# Design review: a minibinder against a ParE-like toxin

The target is a ParE-like toxin domain-containing protein from a bacterial type II toxin-antitoxin system.

Target sequence: MKNTFEIRLTRNAEKDLIALKDLINEALDELTVLKDDPYKGHALKGSIYGVRSLEFSMKGTAYRAAYILLEDEKICLVFVIGSHEGFYSKVERRAKGLKKKFK

Starting design, a 77-residue minibinder: NESEGEALRIMPRLYQRLLAQHEKNFRRKVRAAGGDREEIRRAYELLERQKRKTNRLYAQSLIDDARRAREKAEAAQ

Computed backbone of the complex, before any changes:
Amino acid sequence: MKNTFEIRLTRNAEKDLIALKDLINEALDELTVLKDDPYKGHALKGSIYGVRSLEFSMKGTAYRAAYILLEDEKICLVFVIGSHEGFYSKVERRAKGLKKKFK
Amino acid sequence: NESEGEALRIMPRLYQRLLAQHEKNFRRKVRAAGGDREEIRRAYELLERQKRKTNRLYAQSLIDDARRAREKAEAAQ
Repeated sequence: MKNTFEIRLTRNAEKDLIALKDLINEALDELTVLKDDPYKGHALKGSIYGVRSLEFSMKGTAYRAAYILLEDEKICLVFVIGSHEGFYSKVERRAKGLKKKFK
Repeated sequence: NESEGEALRIMPRLYQRLLAQHEKNFRRKVRAAGGDREEIRRAYELLERQKRKTNRLYAQSLIDDARRAREKAEAAQ
């Protein structure tokens, strides 16, 4: 049985996506792999336990998308998109708010 | 057989912001072209490609929403 997930973006992830400018549509293509393979991203550890990171390349630059799985709802909730620079700090800051909201 | 679309949820406000960003990208490229007609033509072609893709993704999102609503209504009967 196929376990298809819906991909949603938080408001912050929408802003991240818009900031990718010319790469927006390529980034969206990369995110769609999560609908059928929601565990493709690497599980993160430590203070951001429960977060997964999907890695992909666009125009020769490495990008990441941080997401959590709402497994009962079958939702991949993407809350950070960006290059590797500053990514982890952004994930830590935003994950605290998500954990309070989706516990 | 038929695909269920992209499964990507695109809210109407995000759709409008995406289109606006493609227009901003276009204007930036035209300004950078400095009157070079070939660069301006390439910028316009890119804008059209990006808009078509965004429209296609949004349409698929609407189709997925309608399908989910129909399935939910049928399950409630």

All structures and binding outcomes here are predictions, with no laboratory measurements behind them. Residues belong to the binder unless marked as the target's.

The binder sits on the target through a loop and two helices. In the loop, Ala7 and Arg9 form backbone hydrogen bonds with Ile7 on a target strand. Helix 1 lays Leu14, Leu18 and Gln21 along target Glu14, Ile18 and Ile24, then meets target Asp22 with Asn25, Arg28 and Lys29. Helix 2 surrounds target Asn25 with Gln50, Lys53 and Thr54.

Each trial is made from, and compared with, the best design so far, called the parent.

## Helix 1 beside the target's Ile18 to Asn25 stretch

Trial 1 makes H22S, and predicted affinity is much lower. His22 only grazes target Asn25, and serine makes no stable contact. Binder Asn25 also loses its contacts with target Lys21, and the Gln50 backbone loses its hydrogen bond to target Asn25. Histidine may therefore help position the surrounding residues.

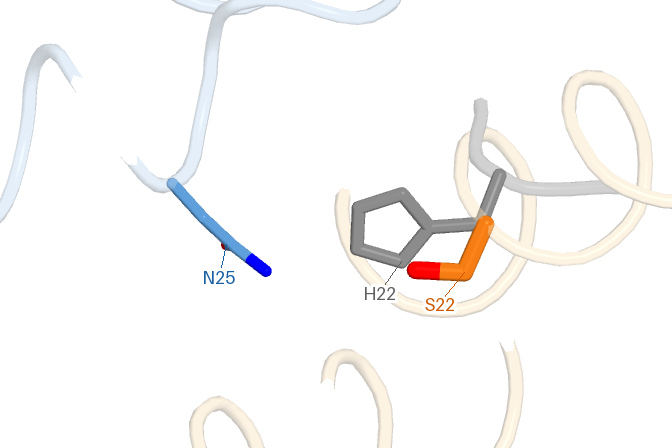
H22S beside target Asn25, with the old side chain gray, the new one orange and target residues blue. Dashes in these pictures mark polar contacts in a single prediction; only those that persist from model to model count as bonds in the text.

With H22Q in trial 2, computed binding goes down sharply. Glutamine keeps the faint contact with target Asn25, but Gln21 leaves target Ile18, binder Asn25 stops packing against target Lys21, and Arg9 loses its salt bridge to target Glu6. Similar size and polarity are apparently not enough to replace the histidine ring.

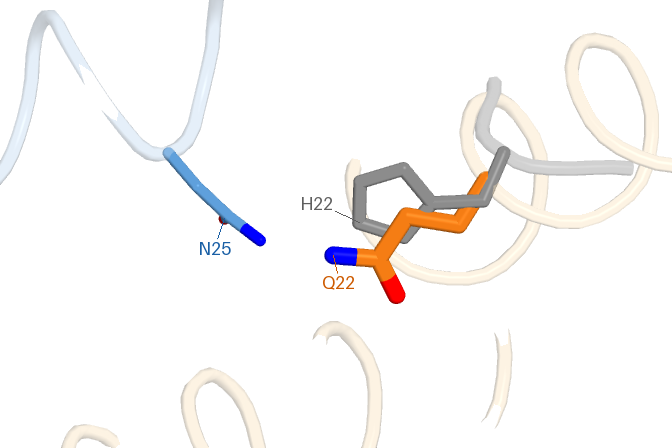
H22Q beside target Asn25.

Trial 3, R17T+R28Y, gives weaker predicted binding. Thr17 sits more closely against target Ile18 than arginine does, while Tyr28 gives up the salt bridge to target Asp22. Binder Gln21 and Asn25 also lose contacts around target Lys21 and Asp22. The cost cannot be assigned to either substitution alone.

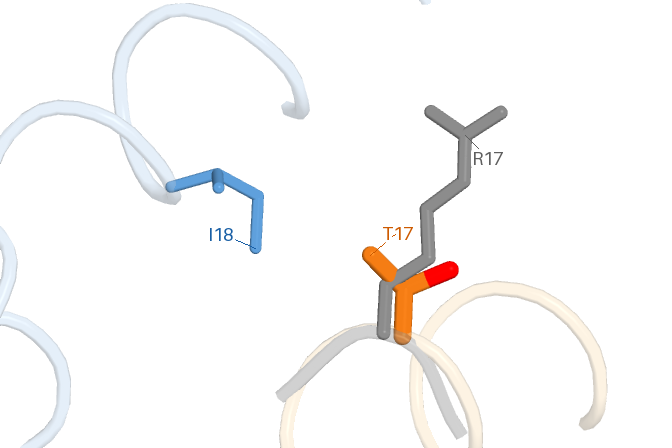
R17T beside target Ile18.

## The loop and the polar patch around target Asp22

In trial 4, L8K, the modelled interface deteriorates badly. Leu8 rests against target Ile7 and Leu28, whereas the lysine variant cannot be placed reliably. Burying a charge between those hydrophobic side chains is the likely difficulty.

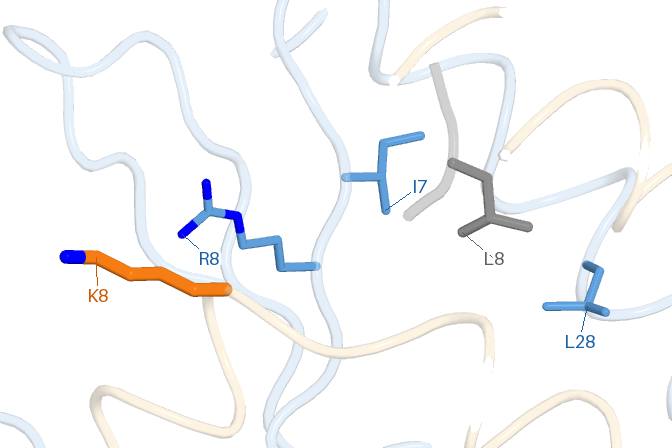
L8K, overlaid on the parent's pose, with target Ile7, Arg8 and Leu28.

Trial 5 combines R17A+R28E, and predicted affinity is higher. Ala17 keeps a marginal contact with target Ile18. Glu28 gives up the salt bridge to target Asp22 and lies just within reach of target Lys21, whose positive charge may suit it. Gln50 gains a hydrogen bond to the backbone of target Asp22, though Gln21 and binder Asn25 lose contacts with target Lys21. Neither substitution is isolated, but the Arg28 salt bridge is evidently dispensable here. Both pass into the new parent.

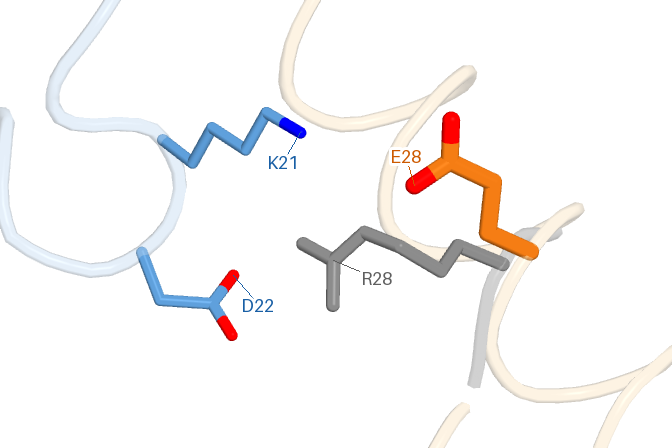
R28E with target Lys21 and Asp22.

For A7R+R68Y, trial 6, predicted binding is much weaker. In the parent, Ala7 pairs with the target strand and touches target Lys35, while Arg68 forms a salt bridge to target Glu6. The variant has no dependable binding arrangement. Crowding at position 7 is plausible, but the tyrosine could also contribute.

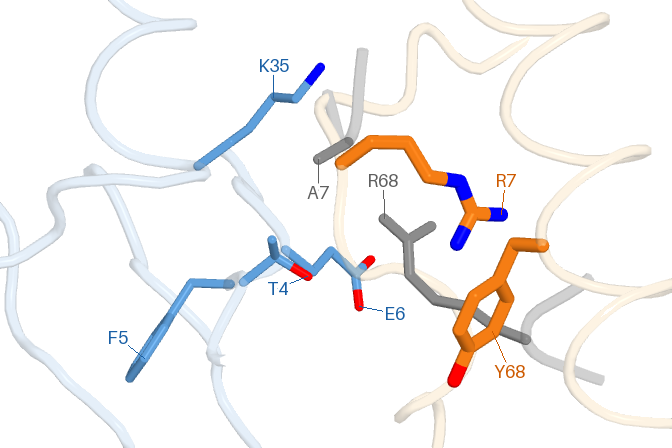
A7R+R68Y with target Thr4, Phe5, Glu6 and Lys35.

Trial 7 introduces Q50L, and computed binding goes down steeply. Gln50 on helix 2 hydrogen-bonds to target Asn25 and the backbone of target Asp22. A leucine side chain can do neither, which may explain why the variant's placement is uncertain.

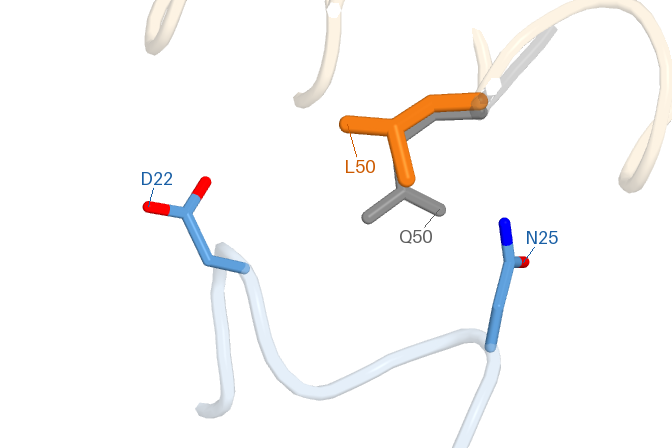
Q50L with target Asp22 and Asn25.

## The hydrophobic face of helix 1

Trial 8 makes L18I, and predicted affinity is much higher. Leu18 contacts target Leu17, Ile18 and Ile24. Isoleucine keeps the latter two, while Leu14 takes up target Leu17. Gln50 shifts its hydrogen bond from the backbone to the side chain of target Asp22 and loses its side-chain bond to target Asn25. Branching closer to the backbone may seat the helix better, although the contacts do not clearly explain so large a gain. L18I is carried forward.

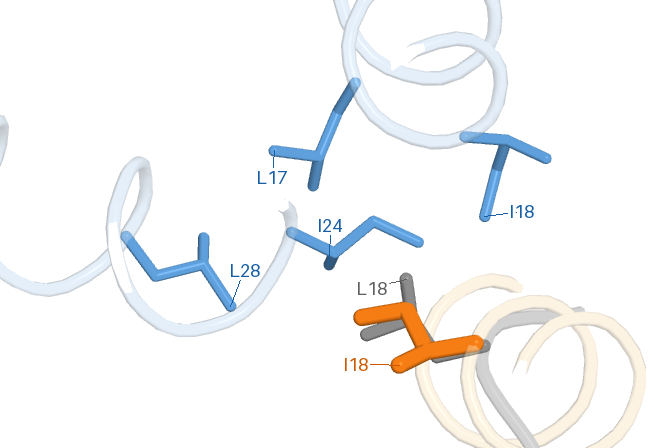
L18I with target Leu17, Ile18, Ile24 and Leu28.

## The loop along the target strand

With A7G in trial 9, the modelled interface improves. Glycine keeps the backbone hydrogen bond to target Ile7 and loses alanine's contact with target Lys35, which binder Glu6 now supplies. Extra backbone freedom may help the loop settle, even though Glu4 comes near the like charge of target Asp29. This variant becomes the parent.

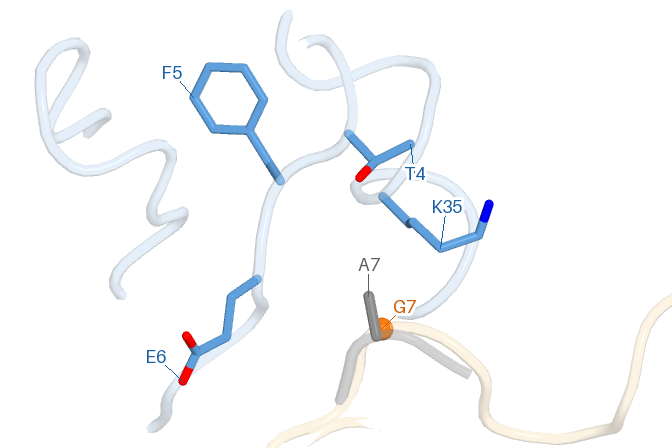
A7G with target Thr4, Phe5, Glu6 and Lys35.

Trial 10, E6N+G7A, leaves predicted binding about the same. Alanine regains target Lys35, Asn6 only brushes target Thr32 and Lys35, and Glu4 moves away from target Asp29. These changes may offset one another. The parent keeps Glu6 and Gly7.

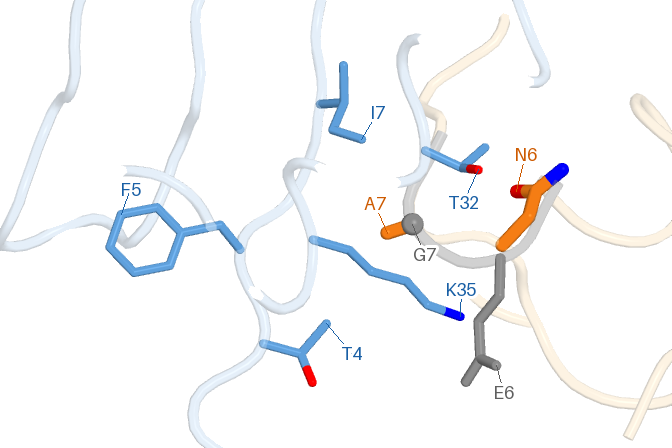
E6N+G7A with target Thr4, Phe5, Ile7, Thr32 and Lys35.

## The flanks of helix 1

After R13V in trial 11, predicted affinity is essentially unchanged. Arg13 forms a salt bridge to target Glu14 but also lies against the positively charged target Arg11. Valine reaches neither consistently, so losing an attraction and a repulsion together may cancel out. Arg13 stays.

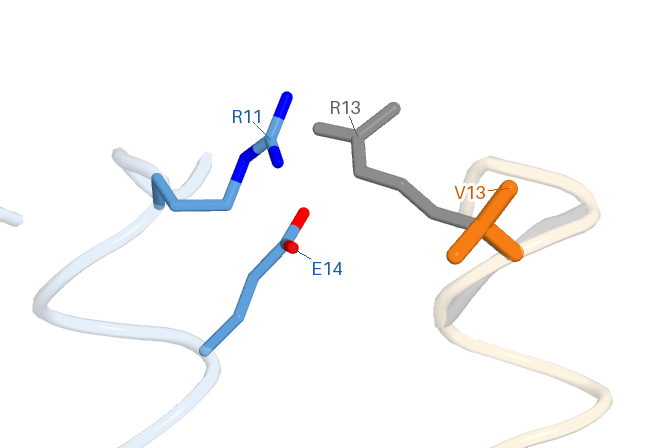
R13V with target Arg11 and Glu14.

Trial 12 pairs A17R+K29R, and computed binding holds about level. Arg17 rests against target Ile18 as alanine now does, and Arg29 preserves the salt bridge to target Asp22. Both positions keep their roles, although binder Asn25 loses its packing against target Lys21. The parent is retained.

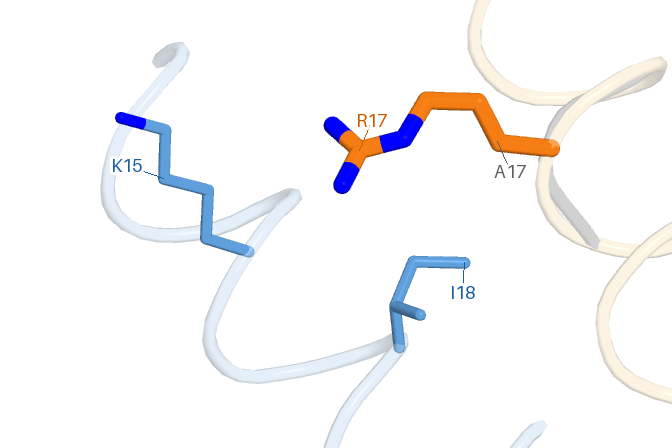
A17R with target Lys15 and Ile18.

Q21L, in trial 13, makes predicted binding weaker. Leucine keeps glutamine's contacts with target Ile18 and Ile24 and adds target Lys21. However, binder Ile18 loses target Ile18, and binder Asn25 loses target Lys21. The branched side chain seems to gain its contact at its neighbours' expense.

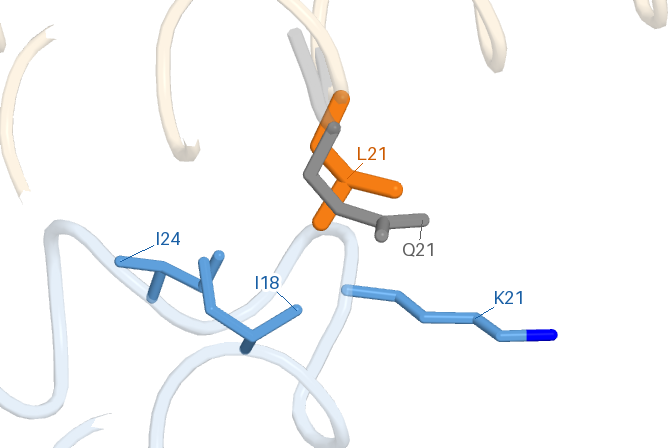
Q21L with target Ile18, Lys21 and Ile24.

Trial 14 makes G5R+N25E, and the modelled interface deteriorates severely. In the parent, Gly5 in the loop skims target Thr32, while binder Asn25 touches target Lys21 and hydrogen-bonds to target Asp22. No trustworthy pose emerges for the variant. Glutamate may repel that aspartate and arginine may disturb the loop, but their effects cannot be separated.

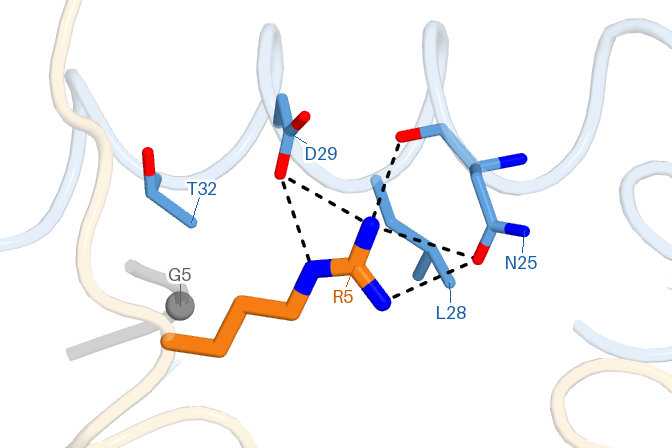
G5R with target Asn25, Leu28, Asp29 and Thr32.

With H22R in trial 15, predicted affinity is far lower. In place of histidine's light contact with target Asn25, arginine hydrogen-bonds to the backbone of target Lys21 and lies against target Ile24. Gln21 also regains target Lys21. These added contacts do not explain the result. Since serine and glutamine also fare poorly, histidine's particular shape may be what matters.

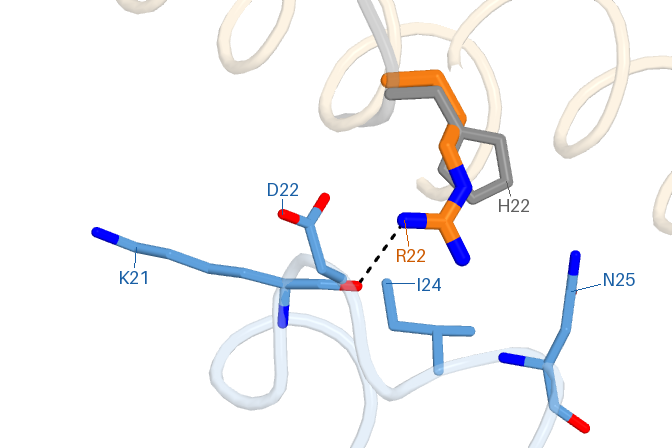
H22R with target Lys21, Asp22, Ile24 and Asn25.

## Around target Glu6, Asn25 and Glu14

Trial 16, M11E+R68Q, brings no clear change in computed binding. In the loop, Glu11 is as peripheral to target Glu14 as methionine is. On helix 2, Gln68 loses the salt bridge to target Glu6 and keeps only a glancing contact, suggesting that this bridge is not essential. Neither substitution is kept.

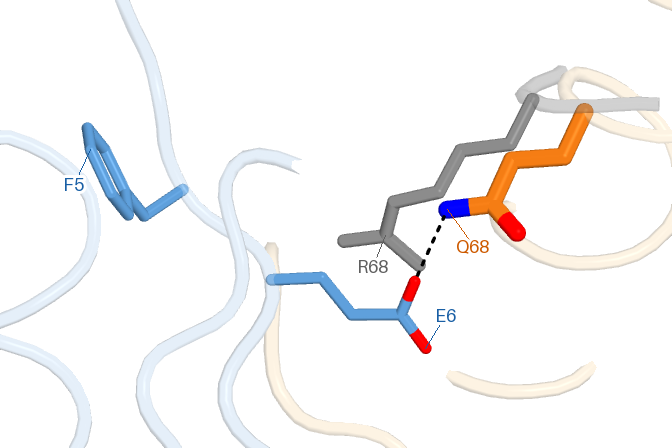
R68Q with target Phe5 and Glu6.

In trial 17, T54E, predicted binding is far weaker. Thr54 hydrogen-bonds to target Asn25, and the variant cannot be positioned with confidence. A longer, charged side chain probably fits poorly where Gln50, Lys53 and Leu57 already gather around that target residue.

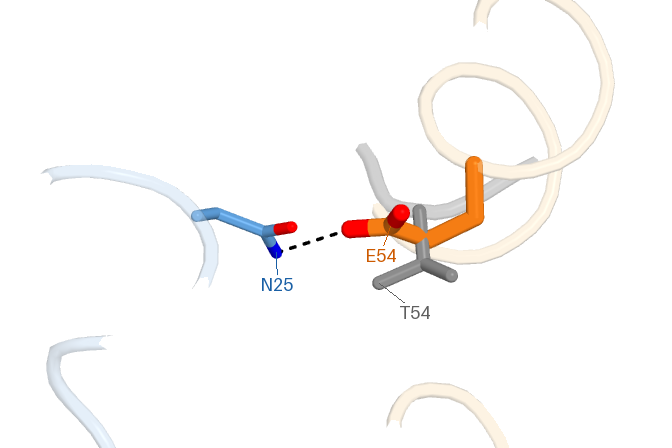
T54E beside target Asn25.

Trial 18 introduces R9Y, and computed binding goes down by a wide margin. Tyrosine preserves the backbone bond to target Ile7 and the packing against target Glu6 and Arg8, but loses the salt bridge to target Glu6. Asp65 now lies near that same glutamate, and binder Asn25 loses target Lys21. Arginine's charge may be needed to balance these acidic groups, despite the nearby target Arg8.

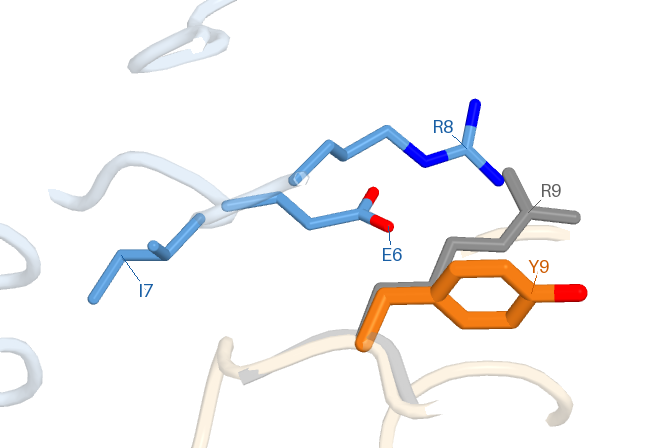
R9Y with target Glu6, Ile7 and Arg8.

For L14E, trial 19, predicted affinity is much lower. Leu14 nestles against target Glu14 and Leu17, whereas the variant has no reliable pose. Glutamate would bring a negative charge next to both an acid and a hydrophobic side chain, a likely mismatch with each.

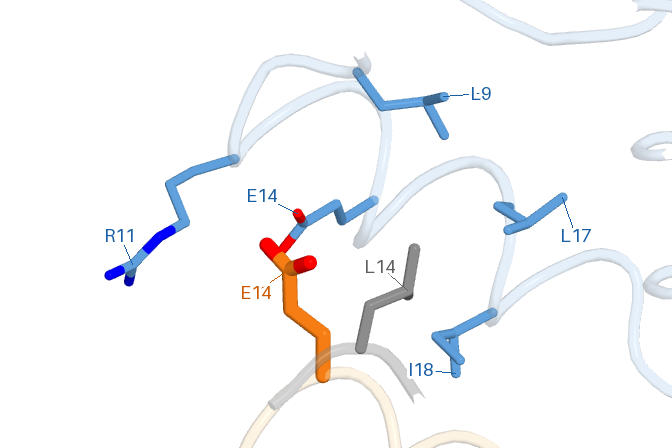
L14E, overlaid on the parent's pose, with target Leu9, Arg11, Glu14, Leu17 and Ile18.

## The whole interface

The best design in the series carries A7G+R17A+L18I+R28E, and its predicted binding is much stronger than the starting design's, with a confidently modelled interface.

Final sequence: NESEGEGLRIMPRLYQAILAQHEKNFREKVRAAGGDREEIRRAYELLERQKRKTNRLYAQSLIDDARRAREKAEAAQ

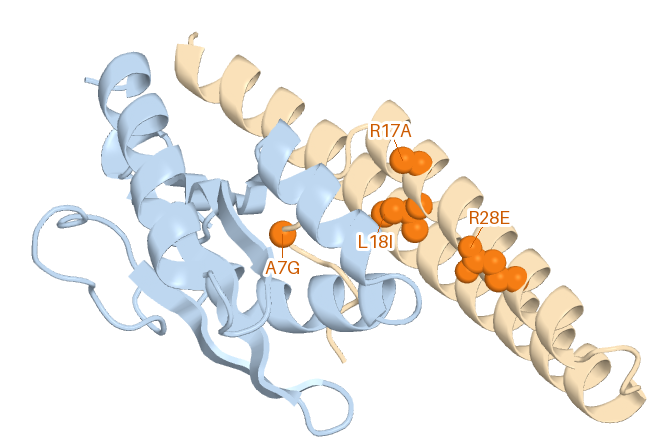
The final complex, with the target pale blue, the binder pale orange and side chains that differ from the start as orange spheres.

Along the target strand, the predictions favor a loop that keeps its backbone pairing with target Ile7. That means a small residue at position 7, preferably glycine, hydrophobic Leu8, and positively charged Arg9 facing target Glu6. On helix 1 they favor Leu14 and Ile18 over target Leu17, Ile18 and Ile24, with glutamine rather than leucine at 21 and histidine retained at 22, despite its slight direct contact.

Around target Asp22 and Asn25, the predictions favor neutral hydrogen-bonding side chains: Gln50, Thr54 and, on less direct evidence, binder Asn25. Ala17 and Glu28 are favored as a pair. Positions 11, 13 and 68 tolerate at least one replacement, and position 29 accepts lysine or arginine.

The predictions argue against charges at hydrophobic positions 8 and 14, leucine at 50, glutamate at 54 and, more tentatively, bulk at 7. Extra contacts alone are a poor guide, since Q21L and H22R both add some and still lower predicted affinity.